Client: What chemical problem does this site pose for a binder?

Consultant: The target is a GCN5-related N-acetyltransferase from an unclassified Nocardioides. Its site combines a glycine-rich loop with exposed backbone, a helix bearing a histidine and small side chains, and a patch of arginines and aspartates. A binder has to reconcile hydrogen bonding, nonpolar fit and charge. All structures and outcomes here are computed predictions, and none is an experimental measurement.

Client: The target sequence is: MDACDGGPRGGYGPRVTTDLTASWPAQSTDELRAGLQGLLRDVVRAGGAVGWLEPPGRADTDSWLDRLTAQQQAGDAGLVVIGDPVAPLAMGTWRRVDRQVHRHVAEIAKVMSHPRARGRGLGRRVTTELLAALPAAGIEIVTLATRGNNHAAMALYTSLGFREYGRIPDGIMVGDDRYDDVRFVLSIE

The starting design, a 63-residue minibinder, is: MKVKVKELTRKEELAMSEEEGKEYFERMAEQYRNDPDLGIPEDQVDEIAQKFFENWKEQKKRR

Predicted structure:
């Protein structure tokens, strides 16, 4: 049944464009779940610090996505994905802080791009997509955390107006290595 | 000159002298000035690098 595949050649179209389509899936199809698991696996294999020491399996990423989807359905989270769902090139999330006195506060997390997508500005793009979506959810204060040696990420966030508000010395453990856990904040209008 | 700045562990960063730290963050600024992954306005790069250098000096003192 190929009549309605409408299969866009556009997913594999012009190589010269650097502006890839962003999508905001409200829940994850089996196809997207596989794509996101692949992205996380490849980022972890390349040494990315995204909450796993070993490349995660499908069960781990499905469990994480189920929790995120429940929050999305409540209007308390979002997921942005850059590129084709079968092989996403970048992703990021926001989540409202869940205490009643903090409903105007959200954390950005899981911002990453696939190693093959280096040089395309996707970390900045994901971050700006997230920031643009937050006012509609009533968010006024945005936080995030990064490793203290990730100066590229810290420079990106500083250039977007984030300020460091806290630092936990040696707060992140990766094997035998220790890194500061650096916390950033931005007030948005 | 095409100098690639190595990301250091916390231990390695704290081991730098002040002179080495100054050079490190200046080289970082040069590497990031036109980095398309970052998209940082060219005129902000030096200011950001100086801010990171001053913060590093402060963290080194607290040790």
């Amino acid at each position: 049944m190929d009549a309605c595949d409408g299969g866009p050649r556009g997913g594999y179209g012009p190589r010269v464009t650097t502006d890839l389509t962003a999508s905001w899936p409200a829940q994850s199809t089996d196809e997207l779940r596989a794509g996101l698991q692949g992205l996380l696996r490849d980022v972890v294999r390349a040494g990315g610090a995204v909450g796993w020491l070993e490349p995660p399996g499908r069960a781990d990423t499905d469990s994480w996505l189920d929790r995120l989807t429940a929050q999305q359905q409540a209007g308390d989270a979002g997921l942005v994905v850059i590129g084709d769902p079968v092989a996403p090139l970048a992703m990021g999330t926001w989540r409202r802080v869940d205490r009643q006195v903090h409903r105007h506060v959200a954390e950005i997390a899981k911002v990453m791009s696939h190693p093959r997508a280096r040089g395309r500005g996707l970390g900045r793009r994901v971050t700006t997509e997230l920031l643009a979506a937050l006012p509609a959810a009533g968010i006024e204060i945005v936080t995030l955390a990064t490793r203290g040696n990730n100066h590229a990420a810290m420079a990106l966030y500083t250039s977007l107006g984030f300020r460091e508000y806290g630092r936990i010395p040696d707060g992140i453990m990766v094997g035998d290595d220790r890194y500061d856990d650096v916390r950033f904040v931005l007030s948005i209008e | 000159m095409k100098v690639k700045v190595k990301e250091l562990t916390r231990k390695e960063e704290l081991a730098m002298s002040e002179e080495e730290g100054k050079e490190y963050f200046e080289r970082m600024a040069e590497q990031y000035r036109n980095d398309p992954d970052l998209g940082i306005p060219e005129d902000q790069v030096d200011e950001i690098a100086q801010k990171f250098f001053e913060n590093w000096k402060e963290q080194k003192k607290r040790r």

How do they meet?

Consultant: The binder's second and third helices lie against the target helix around H151 and A155. The loop between them runs past the target's G119 to R124, and the first helix reaches toward its D170 and D180. Every target residue we discuss is numbered above 100, and lower numbers belong to the binder. Each variant is built on, and compared with, the best design so far.

Client: What does D37E do in the binder's loop?

Consultant: The predicted effect is neutral, so D37 stays. Aspartate rests against the target's R118 and G119 and hydrogen-bonds to the backbone of G119, R120 and G121. The longer glutamate keeps the bonds to G119 and G121 and reaches S113, but gives up the rest, apparently an even trade.

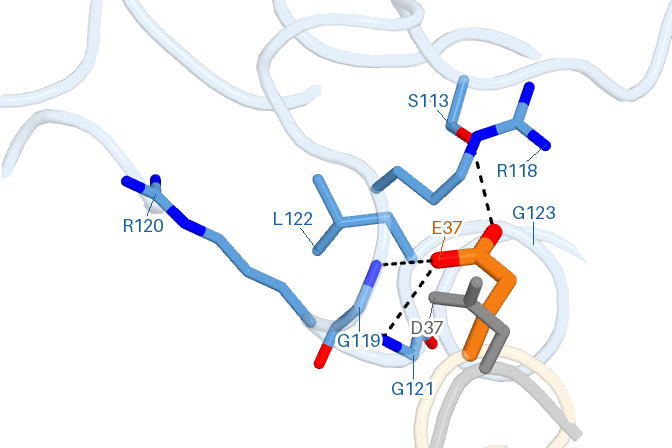
D37E beside target S113 and R118 to G123, with the old side chain gray, the new one orange and target residues blue. In every panel, a dashed line is a polar contact in that particular model; the text counts only contacts that most of the models share.

Client: And R10K, in the first helix?

Consultant: Its predicted effect is positive, and K10 is carried forward. Both residues form salt bridges with target D170 and D180, although lysine lacks arginine's snug contact with D170. Elsewhere, binder E7 gains a salt bridge with R147 and contact with N149, and P36 gains a backbone hydrogen bond with G121. The slimmer lysine may let the binder settle differently while preserving the charge pairing.

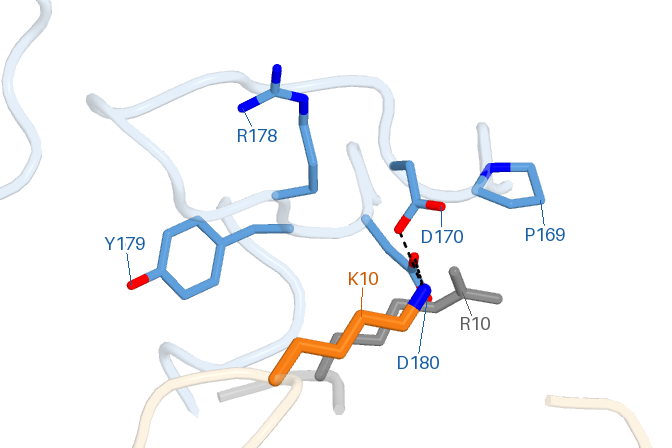
R10K with target D170, D180 and their neighbors.

Client: What about Y32W, in the second helix?

Consultant: The predicted effect is strongly positive, and W32 joins K10 in the best design so far. Tyrosine lies against target H151, A152 and A155 and hydrogen-bonds to the A152 backbone. Tryptophan covers the same residues without that bond. Binder K10 and E13 draw closer to D180 and H151 respectively, while the P36 backbone bond disappears. Alanines leave room for a broad ring, so fuller coverage plausibly outweighs the lost bonds.

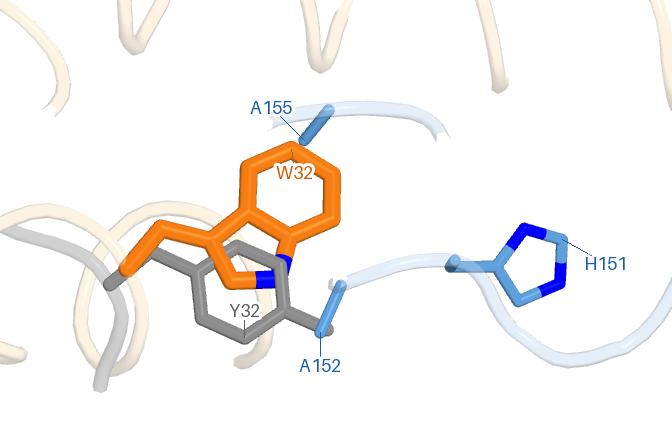
Y32W with target H151, A152 and A155.

Client: How does P36A/K51R/F52M fare?

Consultant: This variant has a negative predicted effect and is set aside. In the loop, alanine touches target G119 as proline does. In the third helix, arginine only grazes T158, like lysine, and methionine keeps phenylalanine's contacts with M154 and A155 but misses H151. Binder T9 and K10 also ease away from D177 and D180. Losing the ring may matter, but the replacements cannot be judged separately.

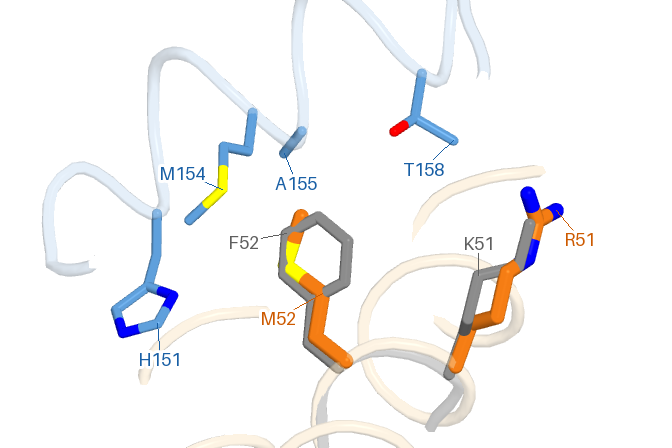
F52M and K51R with target H151, M154, A155 and T158.

Client: What happens with G39F, in the loop?

Consultant: The prediction is a large negative effect, so glycine remains. Phenylalanine retains the backbone hydrogen bond to target R124 and adds contact with G121 and R124. However, a backbone bond between binder D37 and R124, present in the best design so far, is lost. Glycine can adopt backbone angles that other residues resist, and the loop may need that freedom.

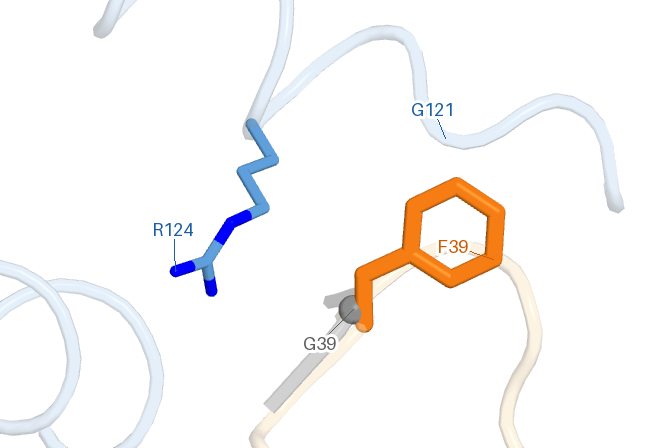
G39F with target G121 and R124.

Client: And F25H/P36R/F52L?

Consultant: Together they have a strongly negative predicted effect, and none is kept. In the second helix, histidine loses F25's contact with target H151. L52 merely brushes H151 and M154, where phenylalanine sits firmly against both and A155. R36 adds a hydrogen bond to the G119 backbone, but binder W32 leaves A152, and T9 leaves D177 and Y179. Thinner coverage of the target helix is a likely cause, though no single replacement can be blamed.

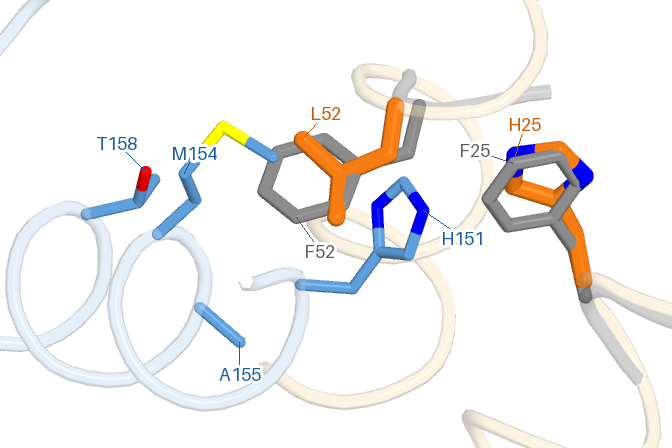
F52L and F25H with target H151, M154, A155 and T158.

Client: What does F25L do by itself?

Consultant: Here the predicted effect is strongly negative, and F25 stays. Phenylalanine rests against target H151, whereas leucine makes no lasting contact with the target. Since histidine also loses this contact, neither nonpolar character nor a small ring seems sufficient. Phenylalanine's reach and flat face probably both count.

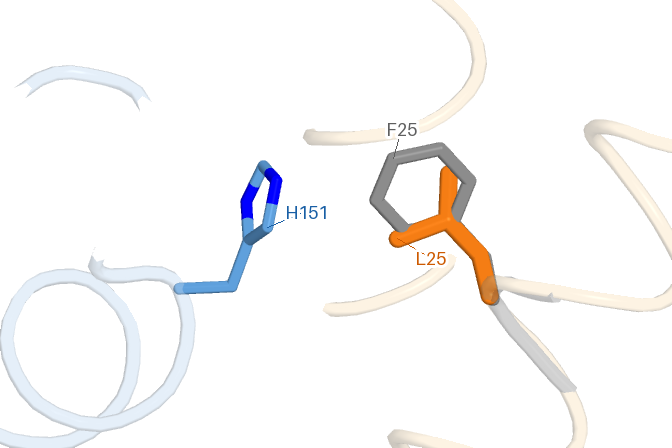
F25L with target H151.

Client: How about E7A, just before the first helix?

Consultant: It comes out negative in the predictions, so E7 is retained. Alanine cannot make glutamate's salt bridge with target R147, and binder T9 also loses touch with D177 and Y179. The charge pair may help hold this stretch in place.

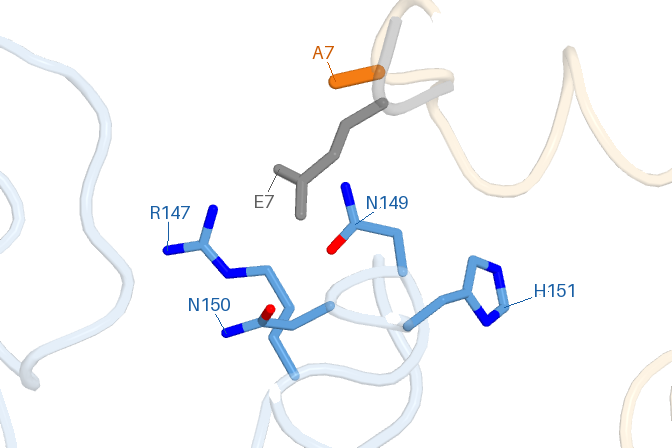
E7A with target R147 and N149 to H151.

Client: What follows from I40T, in the loop?

Consultant: A large negative effect is predicted, and I40 stays. Isoleucine nestles against target A155, L156 and S159, while the smaller, more polar threonine reaches only S159. The D37 backbone bond to R124 goes too. This suggests that nonpolar bulk here both covers the target helix and steadies the binder's loop.

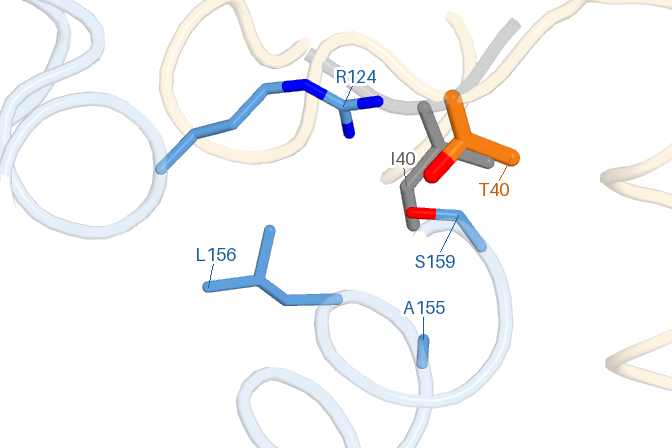
I40T with target R124, A155, L156 and S159.

Client: And W32F/K51S/F52N?

Consultant: The combination's predicted effect is strongly negative, so it is dropped. F32 touches target H151, A152 and A155 just as tryptophan does, but S51 and N52 make no persistent contact, and the D37 backbone bond to R124 is lost. Putting a small polar residue in place of F52 uncovers M154 and A155, a plausible cost, although the smaller ring at 32 could contribute too.

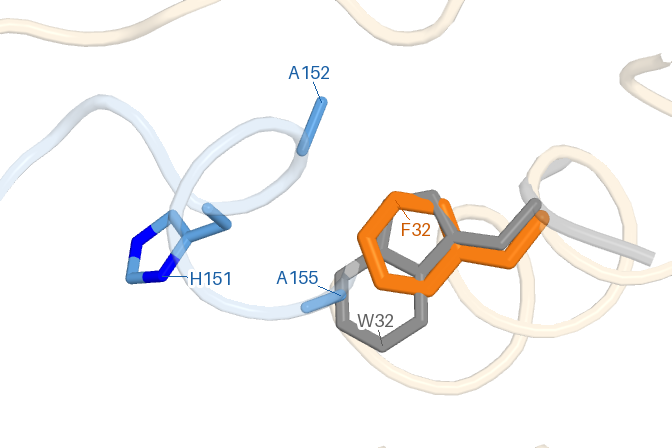
W32F with target H151, A152 and A155.

Client: What about L38R, in the loop?

Consultant: For this variant the predicted effect is large and negative, and leucine is kept. L38 sits against target A152 and makes a backbone hydrogen bond to R124. Arginine only skims R124, A152 and L156. Binder D37 also loses its backbone bond to R124, and I40 loses L156. A positive charge probably fits poorly between nonpolar residues and another arginine.

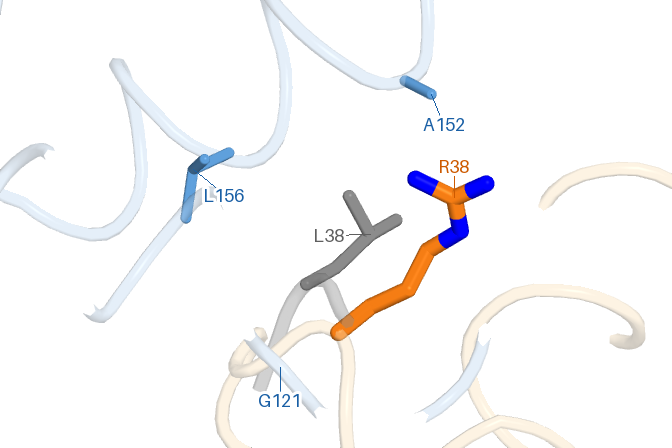
L38R with target G121, A152 and L156.

Client: How does G39R compare with the best design so far?

Consultant: The predicted effect is negative, and G39 again stays. Arginine preserves the backbone bond to target R124, but D37 loses its own, W32 parts from A152, and T9 from D177. Such different side chains as phenylalanine and arginine disrupt the same D37 bond, which supports the idea that the loop's shape depends on glycine.

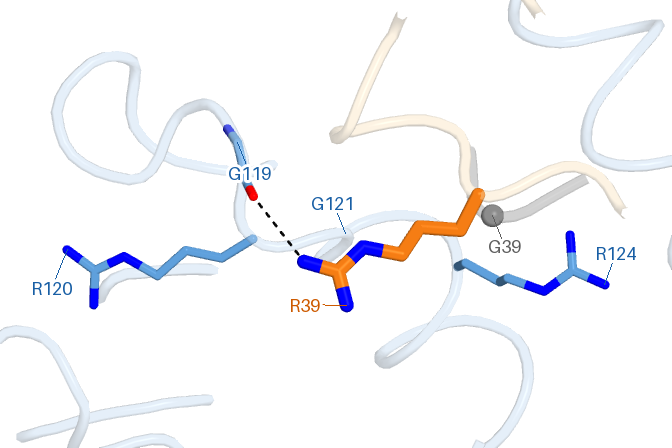
G39R with target G119, R120, G121 and R124.

Client: And I40M?

Consultant: The predictions give it a negative effect, leaving isoleucine in place. Methionine still touches target A155 and S159 but misses L156. It suffers less than threonine, perhaps because it keeps nonpolar bulk, yet isoleucine's branched shape appears to fit better than either.

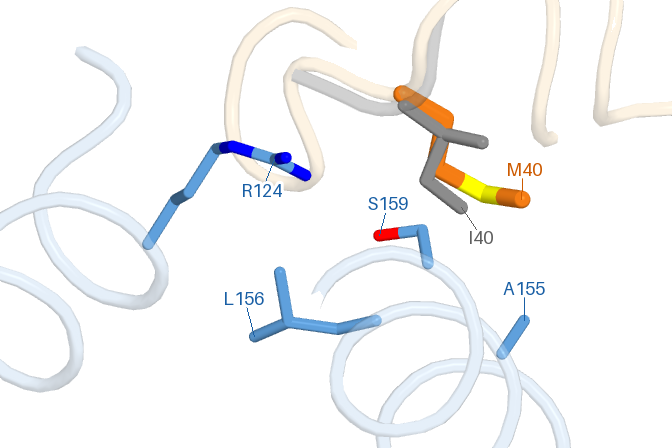
I40M with target R124, A155, L156 and S159.

Client: What does M28L/N55S/R63Q do?

Consultant: The predicted effect is positive, and all three are carried forward. In the second helix, leucine lies against target H151 as methionine does. In the third, S55 just reaches R167, where asparagine has no stable contact. Position 63, at the chain's end, stays off the target either way. Binder T9 loses D177 and F52 loses H151, so the contacts do not explain the gain, and no one replacement earns the credit.

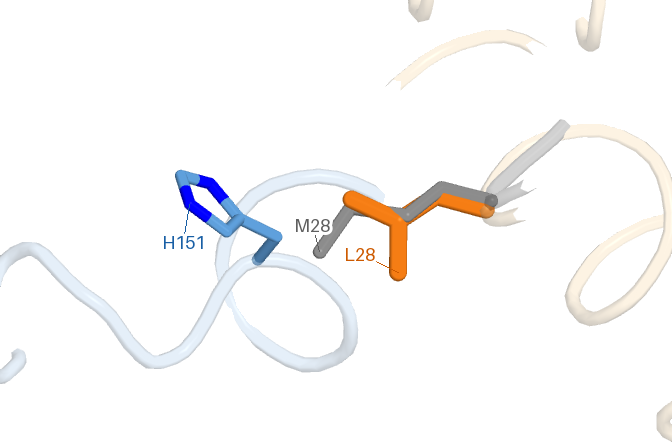
M28L with target H151.

Client: And E13D, in the first helix?

Consultant: Shortening this side chain has a negative predicted effect, so E13 stays. Glutamate hydrogen-bonds to target H151 and rests against it, while aspartate has the same charge but seemingly falls short. Binder E7 also loses R147 and N149, and K10 loosens against D180, suggesting that E13 helps position this whole segment.

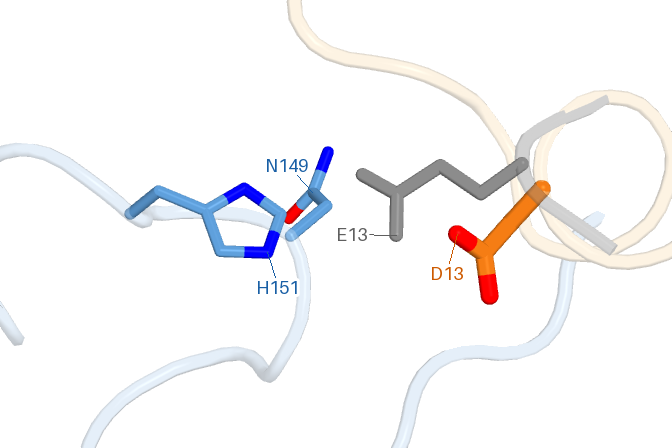
E13D with target N149 and H151.

Client: Which design is best overall?

Consultant: The one carrying R10K/M28L/Y32W/N55S/R63Q. Its predicted advantage over the start is large, and its interface is modelled with confidence, though actual binding is unknown. Its sequence is: MKVKVKELTKKEELAMSEEEGKEYFERLAEQWRNDPDLGIPEDQVDEIAQKFFESWKEQKKRQ

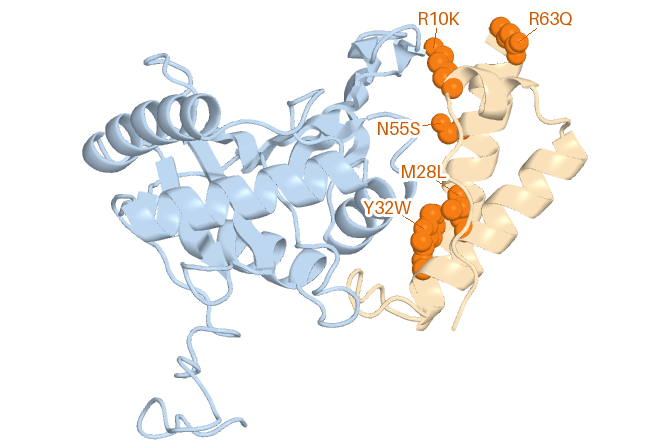
The final complex, with the target pale blue, the binder pale orange and side chains that differ from the start as orange spheres.

Client: So what does this target want from a binder?

Consultant: The predictions favor surrounding target H151 with phenylalanine at binder position 25, tryptophan at 32, a nonpolar residue at 28 and a full-length glutamate at 13. They also favor F52 over the target's M154 and A155, although that evidence comes only from combined replacements.

In the binder's loop, they favor aspartate or glutamate at 37 to engage the target backbone, leucine at 38 against A152, glycine at 39 beside R124, and isoleucine at 40 to reach L156. At the charged patch, they favor E7 opposite R147 and K10 opposite D170 and D180.

They disfavor shrinking the side chains at 7, 13 and 25, putting arginine at 38, adding bulk at 39, and making 40 polar or unbranched. An extra contact seems to be worth little if it disturbs the loop's backbone hydrogen bonds with target R124.